The target is a DUF3244 domain-containing protein from Bacteroidaceae.

Target sequence: MKPFLLGCLFALVCINAFGEEVNIELQKKEKEAGTRSLSFAPTATHDGNALYIYYEDYLLTNLQVTVKDLSGNTVYSNVIIVSYNQPYAFALNNVESGEYMLELSYENKSLYGYFYIIKH

Starting minibinder sequence: MNLRELKKLKRKIQKFFRTINLGLTLIIVYFIFSGELPDEIIILMVLGHILLTIIKIIIISKIDKEIEKAIAEQEESQQKQKKKQ

Co-folded model of the target and the binder:
Amino acid sequence: MKPFLLGCLFALVCINAFGEEVNIELQKKEKEAGTRSLSFAPTATHDGNALYIYYEDYLLTNLQVTVKDLSGNTVYSNVIIVSYNQPYAFALNNVESGEYMLELSYENKSLYGYFYIIKH
Amino acid sequence: MNLRELKKLKRKIQKFFRTINLGLTLIIVYFIFSGELPDEIIILMVLGHILLTIIKIIIISKIDKEIEKAIAEQEESQQKQKKKQ
């Protein structure tokens, strides 16, 4: 009885964790000489299927979004517009489970972060 | 609703159910090992937990369909904003 009930509870915990959004921790690549900015940096999350790019200020145009595998191959690339009310979302449909690097480039700044994708 | 509002709603609902799930899981585990409750009551608690999980899945599934719709409409929004530049 106890092992069966504990197994059910473990399964329920796993089911409840499915699809929850995970933050991608972004770091600055290298500091470039330039204008000090009042604006927020974009942030990113993923839910195991799609990546979401958020911006807490009015508008960020010409945001370059790149996702690379650890071998350096680009699996996604786009130039997007993101705003407070219009976060950008995209799926990584044709990738295997593994670790990837997200790179964001805007206004002479670059951010990068690593995240792990688990595919069915 | 726009994509940000949908994602906020989804996060709020997930946090709510995560709290309930953790609380219920800990309570049920306690009573499984303590022996203070009959097995029939513990089984009812697990069934209630399963029911709450099903309710969460239905609610999240409806929100995910709206998010999917918002993502599909995203290309038009990007093109309009690029034209205004």
């Amino acid at each position: 009885m106890k092992p069966f009930l504990l197994g059910c509870l473990f399964a329920l915990v796993c089911i409840n964790a499915f699809g929850e959004e995970v933050n991608i921790e972004l770091q600055k690549k290298e500091k470039e000489a330039g204008t000090r900015s009042l604006s927020f940096a974009p942030t990113a999350t993923h839910d195991g299927n799609a990546l979401y790019i958020y911006y807490e200020d009015y508008l960020l145009t010409n945001l370059q979004v790149t996702v690379k595998d650890l071998s350096g191959n680009t699996v996604y690339s786009n130039v997007i517009i993101v705003s407070y009310n219009q976060p950008y979302a995209f799926a990584l449909n044709n990738v295997e489970s593994g670790e990837y690097m997200l790179e964001l480039s805007y206004e002479n700044k670059s951010l990068y972060g690593y995240f792990y994708i688990i595919k069915h | 609703m726009n994509l940000r509002e949908l994602k906020k709603l989804k996060r709020k609902i997930q946090k709510f159910f995560r709290t309930i799930n953790l609380g219920l899981t800990l309570i049920i585990v306690y009573f499984i090992f303590s022996g203070e409750l009959p097995d029939e009551i513990i089984i009812l608690m697990v069934l209630g937990h399963i029911l709450l999980t099903i309710i969460k899945i239905i609610i999240i599934s409806k929100i995910d369909k709206e998010i999917e719709k918002a993502i599909a409409e995203q290309e038009e929004s990007q093109q309009k904003q690029k034209k205004k530049q």

All structures and binding outcomes here are computed predictions, not measurements.

## Round 1

The binder's Leu3 rests on target Pro87, while its Arg4 pairs with target Glu56 and grips the Tyr84 loop. Lys82 bonds to the target's Val79 backbone, and Asp64 has no steady partner. What follows from changing leucine 3 to isoleucine, arginine 4 to tyrosine, aspartate 64 to asparagine and lysine 82 to arginine?

The modelled interface deteriorates, so the starting design remains the parent, the best so far. Ile3 shifts to target Tyr52 and Ala89, Tyr4 keeps only Pro87, and Arg82 adds a bond to target Asn78. No single replacement can be blamed.

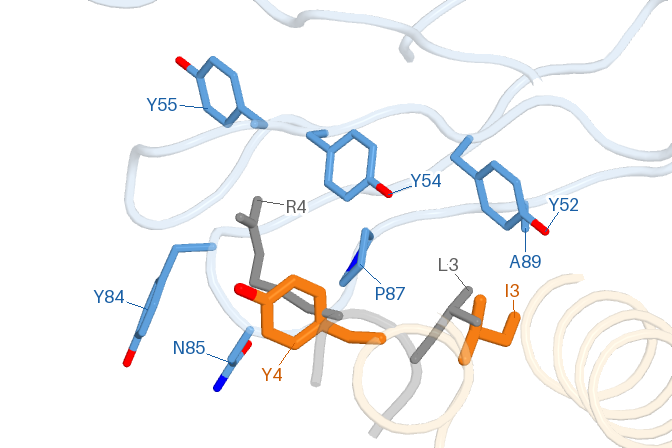
Arginine 4 to tyrosine and leucine 3 to isoleucine, with old side chains gray, new ones orange, and target residues including Tyr52, Tyr84 and Pro87 blue. The close-ups each come from a single predicted structure, whose polar contacts are dashed; the text follows the consensus of the predictions, so the two can differ.

## Round 2

Binder Gln14, Asn21 and His49 touch target Glu20, Asn16 and Leu12 respectively; Thr19 is free. How does the design fare with glutamine 14 to asparagine, threonine 19 to isoleucine, asparagine 21 to glutamine and histidine 49 to asparagine?

It is expected to be a weaker binder. Asn49 still meets target Leu12, but Asn14 loses its partner and Gln21 only grazes Asn16, suggesting that side-chain length matters at these sites.

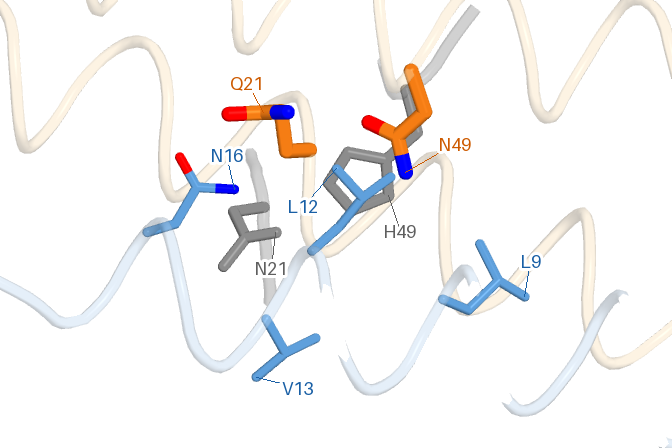
Histidine 49 to asparagine and asparagine 21 to glutamine, near target Leu12 and Asn16.

## Round 3

Binder Leu3 and Arg4 both lie against target Pro87, and Lys8 hydrogen-bonds to target Tyr84. What about leucine 3 to methionine, arginine 4 to asparagine and lysine 8 to arginine?

The set is predicted to be harmful. Met3 moves to target Ala89, Asn4 retains only Pro87, and Arg8 finds no lasting contact. A looser hold on this target loop may be responsible.

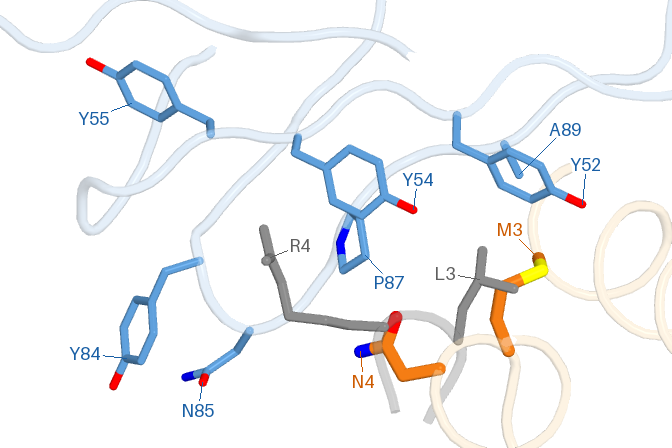
Arginine 4 to asparagine and leucine 3 to methionine, near target Tyr84, Pro87 and Ala89.

## Round 4

Binder Lys7 forms a salt bridge with target Glu21 and leans on Tyr52, while Asp64 and Glu75 lack steady partners. What is the effect of lysine 7 to leucine, aspartate 64 to asparagine and glutamate 75 to aspartate?

The modelled interface improves, and all three replacements enter the parent. Leu7 packs against target Tyr52 and Tyr54, Asn64 stays free, and Asp75 brushes Tyr88. Covering two aromatic rings plausibly outweighs the lost salt bridge, though that change is not tested alone.

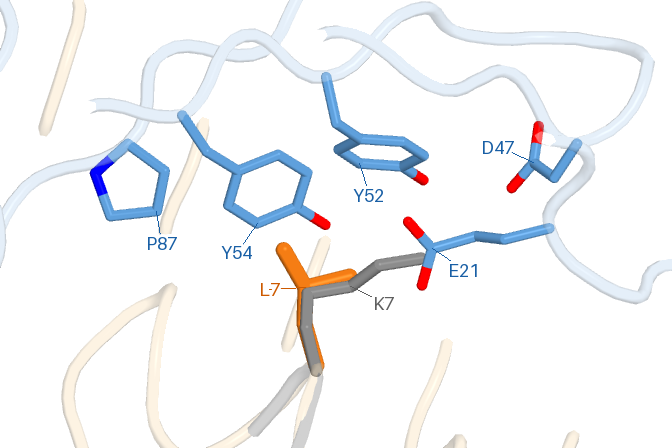
Lysine 7 to leucine, beside target Glu21, Tyr52 and Tyr54.

## Round 5

Binder Asn21 and Lys56 engage target Asn16, Asp75 skims Tyr88, and Lys82 bonds to the Val79 backbone. What comes of asparagine 21 to aspartate, lysine 56 to histidine, aspartate 75 to glutamate and lysine 82 to phenylalanine?

Together they are predicted to be harmless, with no gain, so the parent stays. Asp21 touches target Val13 and Asn16, and His56 keeps a bond to Asn16. Glu75 is free and Phe82 loses the backbone bond, perhaps offset by new packing on target Ile15.

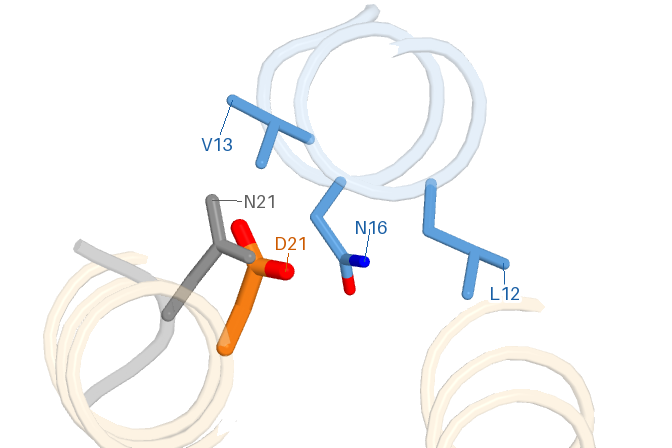
Asparagine 21 to aspartate, beside target Val13 and Asn16.

## Round 6

Binder Asn21, Ile28 and His49 meet Asn16, Leu9 and Leu12 of the target helix. Gln74 lies on target Tyr88 and bonds to the Ala89 backbone. What happens with asparagine 21 to leucine, isoleucine 28 to valine, histidine 49 to isoleucine and glutamine 74 to glutamate?

Weaker binding is expected. Val28 and Ile49 keep their partners, but Leu21 hardly reaches target Asn16, and Glu74 trades the backbone bond for one to Gln86. Either loss could contribute.

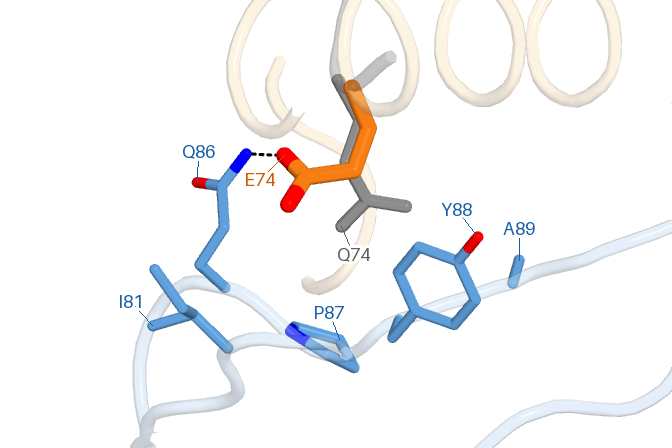
Glutamine 74 to glutamate, near target Gln86, Tyr88 and Ala89.

## Round 7

Binder Leu3 touches target Pro87, Arg11 pairs with Glu21 and bonds to Tyr54, and Gln78 bonds to the Ile81 backbone. How do leucine 3 to phenylalanine, arginine 11 to leucine and glutamine 78 to methionine perform?

The modelled interface deteriorates sharply. Phe3 spreads over target Tyr52, Pro87 and Ala89, but Leu11 merely rests on Glu21, and Met78 on Tyr88. These hydrophobic side chains cannot replace the polar links, which probably explains the drop.

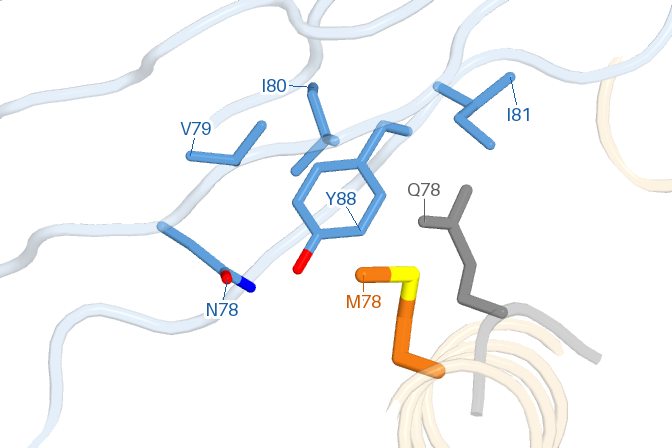
Glutamine 78 to methionine, near target Ile81 and Tyr88.

## Round 8

Binder Leu7 covers target Tyr52 and Tyr54, Lys10 pairs with Asp47, and Thr25 touches Val13. What results from leucine 7 to isoleucine, lysine 10 to glutamate and threonine 25 to glutamate?

This combination is predicted to be harmful. Ile7 and Glu25 keep the same neighbours, but Glu10 puts a negative charge beside target Asp47. Repulsion in place of attraction is the likeliest cause.

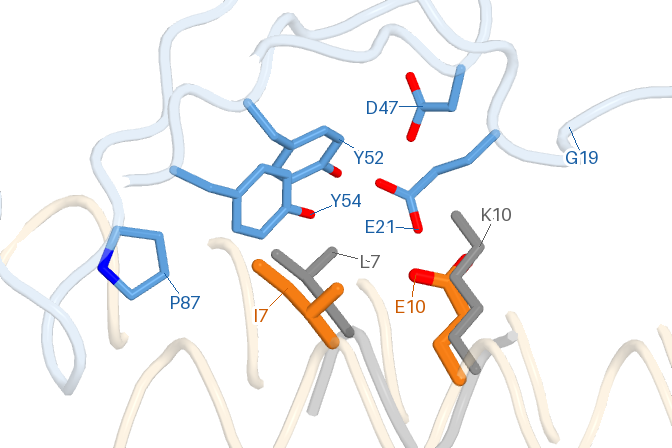
Leucine 7 to isoleucine and lysine 10 to glutamate, near target Asp47, Tyr52 and Tyr54.

## Round 9

Binder Leu3 contacts target Pro87, Arg11 holds Glu21 and Tyr54, Phe33 covers Leu6, and Gln74 meets Tyr88 and Ala89. What if we change leucine 3 to asparagine, arginine 11 to tyrosine, phenylalanine 33 to histidine and glutamine 74 to arginine?

A much weaker binder is expected. Asn3 stays on target Pro87 and Arg74 bonds to its backbone, but His33 leaves Leu6 and Tyr11 has no steady partner. Both large drops so far remove Arg11, which suggests that it matters.

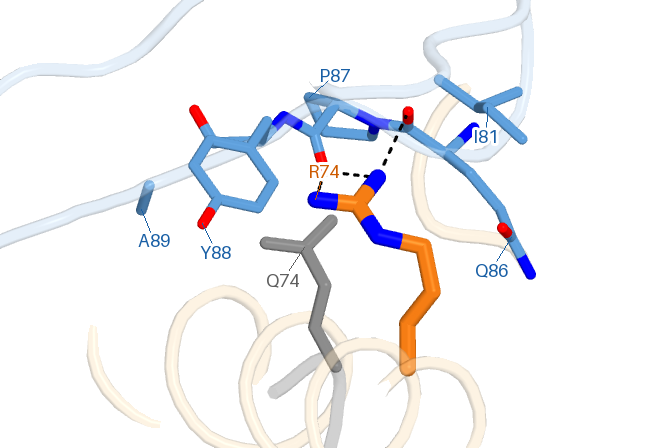
Glutamine 74 to arginine, near target Gln86, Pro87 and Tyr88.

## Round 10

Binder Arg4 pairs with target Glu56, Ile42 grazes Leu5, Lys56 bonds to Asn16, and Gln78 bonds to the Ile81 backbone. Where do arginine 4 to aspartate, isoleucine 42 to lysine, lysine 56 to leucine and glutamine 78 to lysine lead?

They are predicted to be very harmful. Asp4 keeps only packing on target Asn85 and Pro87, Leu56 disengages, and Lys42 and Lys78 make glancing contacts. Losing polar links at three sites together may account for the damage.

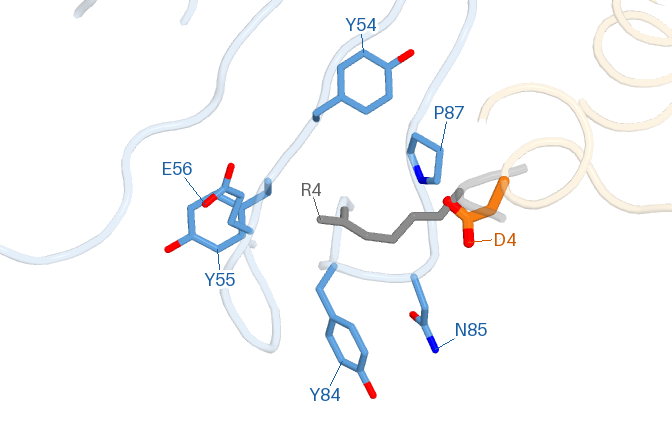
Arginine 4 to aspartate, near target Glu56, Asn85 and Pro87.

## Round 11

In the parent, binder Asn21 lies against target Asn16 without a hydrogen bond. What does asparagine 21 to serine do alone?

The design is expected to be a stronger binder and becomes the parent. Ser21 hydrogen-bonds to target Asn16, while binder Arg18 gains contact with Ala17, and Thr53 and Lys56 with Ile15. The small hydroxyl side chain probably lets the helices settle closer.

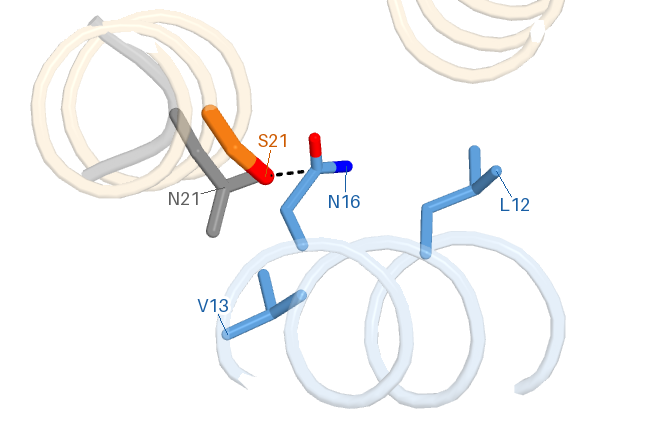
Asparagine 21 to serine, beside target Leu12, Val13 and Asn16.

## Round 12

Binder Leu3 touches target Pro87, Gln78 and Gln81 meet Ile81, and Lys82 bonds to target Asn78 and Val79. How does the interface respond to leucine 3 to methionine, glutamine 78 to asparagine, glutamine 81 to arginine and lysine 82 to leucine?

In the model it improves, and all four are carried forward. Met3 spans target Pro87 and Ala89. Binder Asn78 bonds to the target's own Asn78 and, like Arg81, to the Val79 backbone, while Leu82 barely participates. This rearranged bonding may suit the strand's exposed backbone, although the credit cannot be divided.

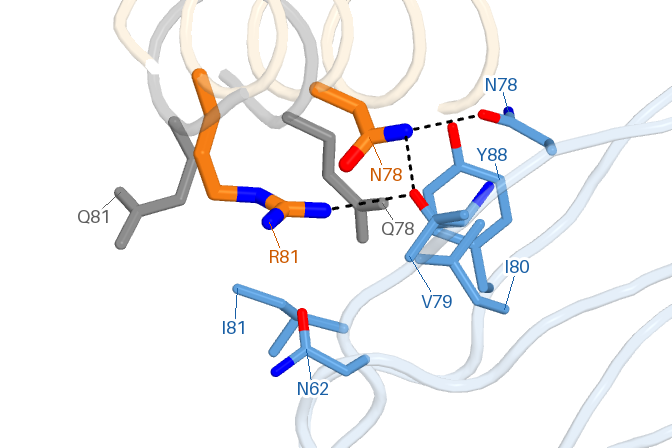
Glutamine 78 to asparagine and glutamine 81 to arginine, near target Asn78, Val79 and Ile81.

## Round 13

Binder Lys56 and Arg81 bond to the target backbone at Ile15 and Val79 respectively, and Leu82 skims Val79. What follows from lysine 56 to tyrosine, arginine 81 to leucine and leucine 82 to histidine?

Predicted binding is far weaker. Tyr56 has no steady partner, and Leu81 and His82 only brush the target. The lost backbone bonds may contribute, as may loosened packing around target Glu20.

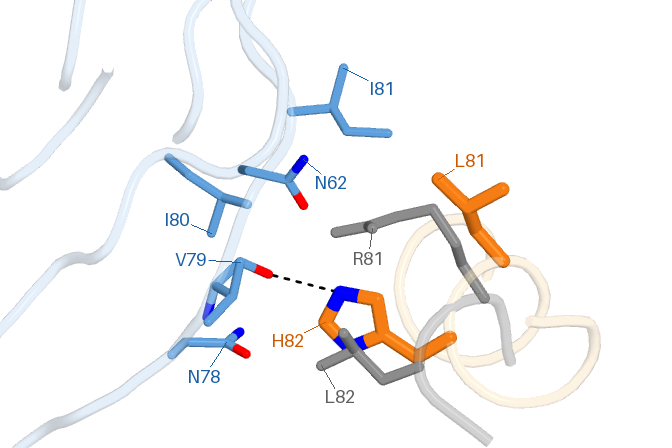
Arginine 81 to leucine and leucine 82 to histidine, near target Asn78, Val79 and Ile81.

## Round 14

Binder Phe17 scarcely reaches target Asn16. Does phenylalanine 17 to serine matter?

The modelled interface is about as good as before, and the parent stays. Ser17 gains a hydrogen bond to target Asn16, but such a bond may only replace one to water.

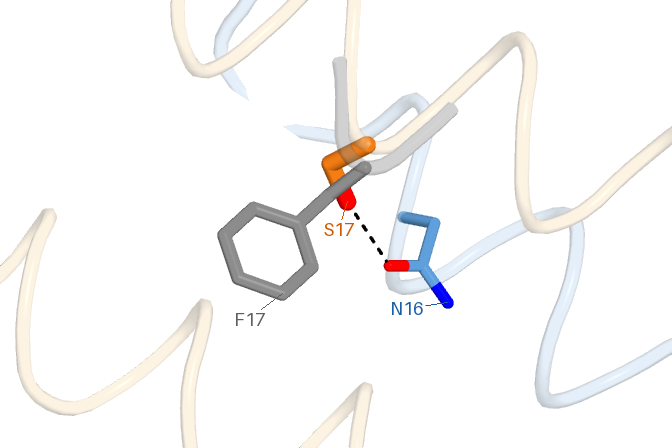
Phenylalanine 17 to serine, beside target Asn16.

## Round 15

Binder Val29 and Val46 lightly touch the target helix's leucines, and Ile71 rests on target Ala89. What about valine 29 to lysine, valine 46 to aspartate and isoleucine 71 to threonine?

The replacements are predicted to be harmful. Thr71 bonds to the target's Ala89 backbone as binder Gln74 lets go of it. Lys29 and Asp46 bring charges near the leucines, which offer no compensating partner, a plausible cost.

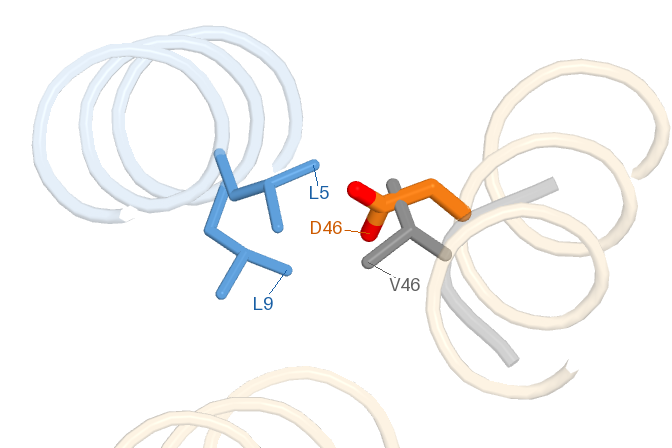
Valine 46 to aspartate, near target Leu5 and Leu9.

## Round 16

Binder Leu7 packs against target Tyr52, Tyr54 and Pro87, Lys10 pairs with Asp47, Ser21 bonds to Asn16, and Asp75 grazes Tyr88. What comes of leucine 7 to methionine, lysine 10 to asparagine, serine 21 to asparagine and aspartate 75 to asparagine?

The modelled interface deteriorates. Met7 slips off target Tyr54 and Pro87, Asn10 loses the salt bridge, and Asn75 changes little. Asn21 undoes the gain of round 11, so it probably shares the blame.

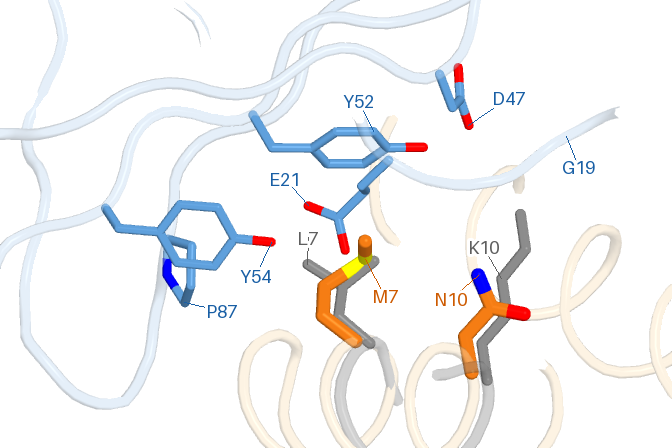
Leucine 7 to methionine and lysine 10 to asparagine, near target Asp47, Tyr52 and Tyr54.

## Round 17

Binder Lys8 brushes target Tyr84, Thr53 contacts Leu12, Ile15 and Asn16, and Lys56 bonds to the Ile15 backbone. How do lysine 8 to glutamate, threonine 53 to serine and lysine 56 to glutamate fare?

They are predicted to be harmless but no help, and are not kept. Glu8 is free, while Ser53 and Glu56 barely reach the target. The contacts do not explain this tolerance, but it suggests Lys56 alone is not behind the earlier large drops.

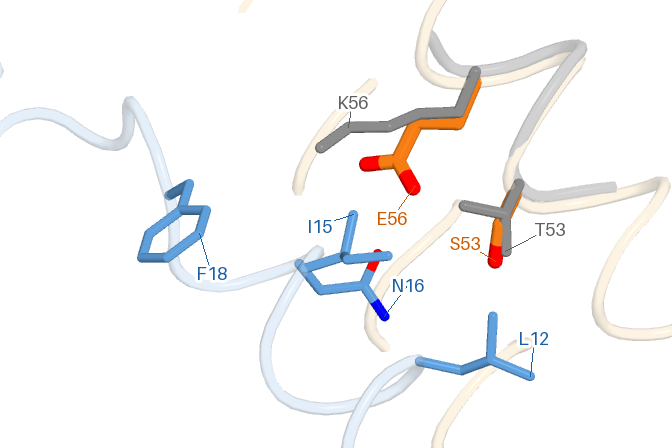
Threonine 53 to serine and lysine 56 to glutamate, near target Leu12, Ile15 and Asn16.

## Round 18

Binder Arg4 pairs with target Glu56, bonds to the Tyr84 backbone and packs along that loop. What does arginine 4 to tyrosine do alone?

Expected binding is essentially unchanged, so the parent stays. Tyr4 loses both polar links but still lies on target Asn85 and Pro87. Packing may therefore matter more than charge here, and round 1's decline may stem from its other replacements.

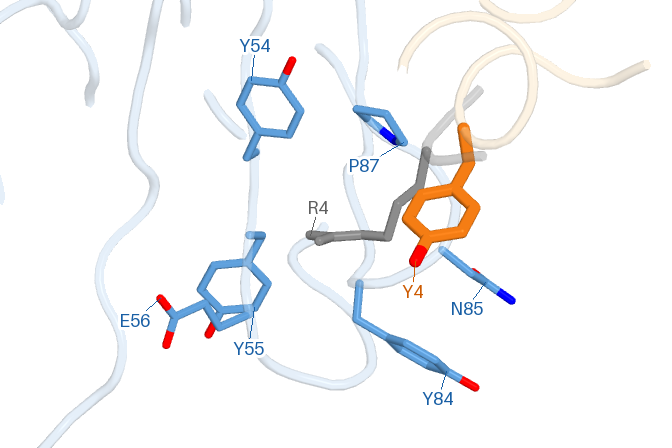
Arginine 4 to tyrosine, near target Glu56, Asn85 and Pro87.

## What the predictions favor

The best design comes from round 12 and includes the replacements of rounds 4 and 11. It has a confidently modelled interface and is expected to be a much stronger binder than the start.

Its sequence: MNMRELLKLKRKIQKFFRTISLGLTLIIVYFIFSGELPDEIIILMVLGHILLTIIKIIIISKINKEIEKAIAEQDESNQKRLKKQ

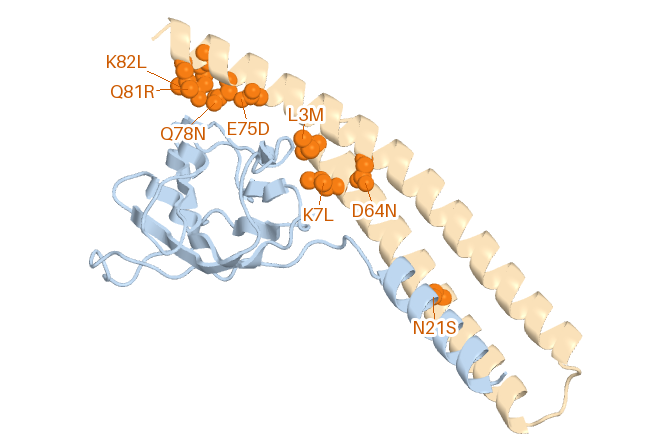
The whole final complex, with the target pale blue, the binder pale orange and side chains that differ from the start as orange spheres.

On the binder's first helix, the predictions favor leucine at 7 against target Tyr52 and Tyr54, with methionine at 3 and a large side chain at 4 over Pro87. Positive charges at 10 and 11 suit target Asp47 and Glu21; every design lacking either does worse in the models, though always alongside other replacements.

Along the target helix, serine at binder position 21, facing Asn16, is the one gain shown in isolation. Binder Ile28, Ile32, Phe33 and Ile50 supply hydrophobic cover for the target's leucines. On the binder's second helix, the models favor hydrogen-bond donors at 74, 78 and 81 that reach the target backbone around Ala89 and Val79.

The predictions argue against an acid facing target Asp47, charges beside the target's leucines, longer side chains at binder position 21, and hydrophobic replacements at binder positions 11, 78 and 81.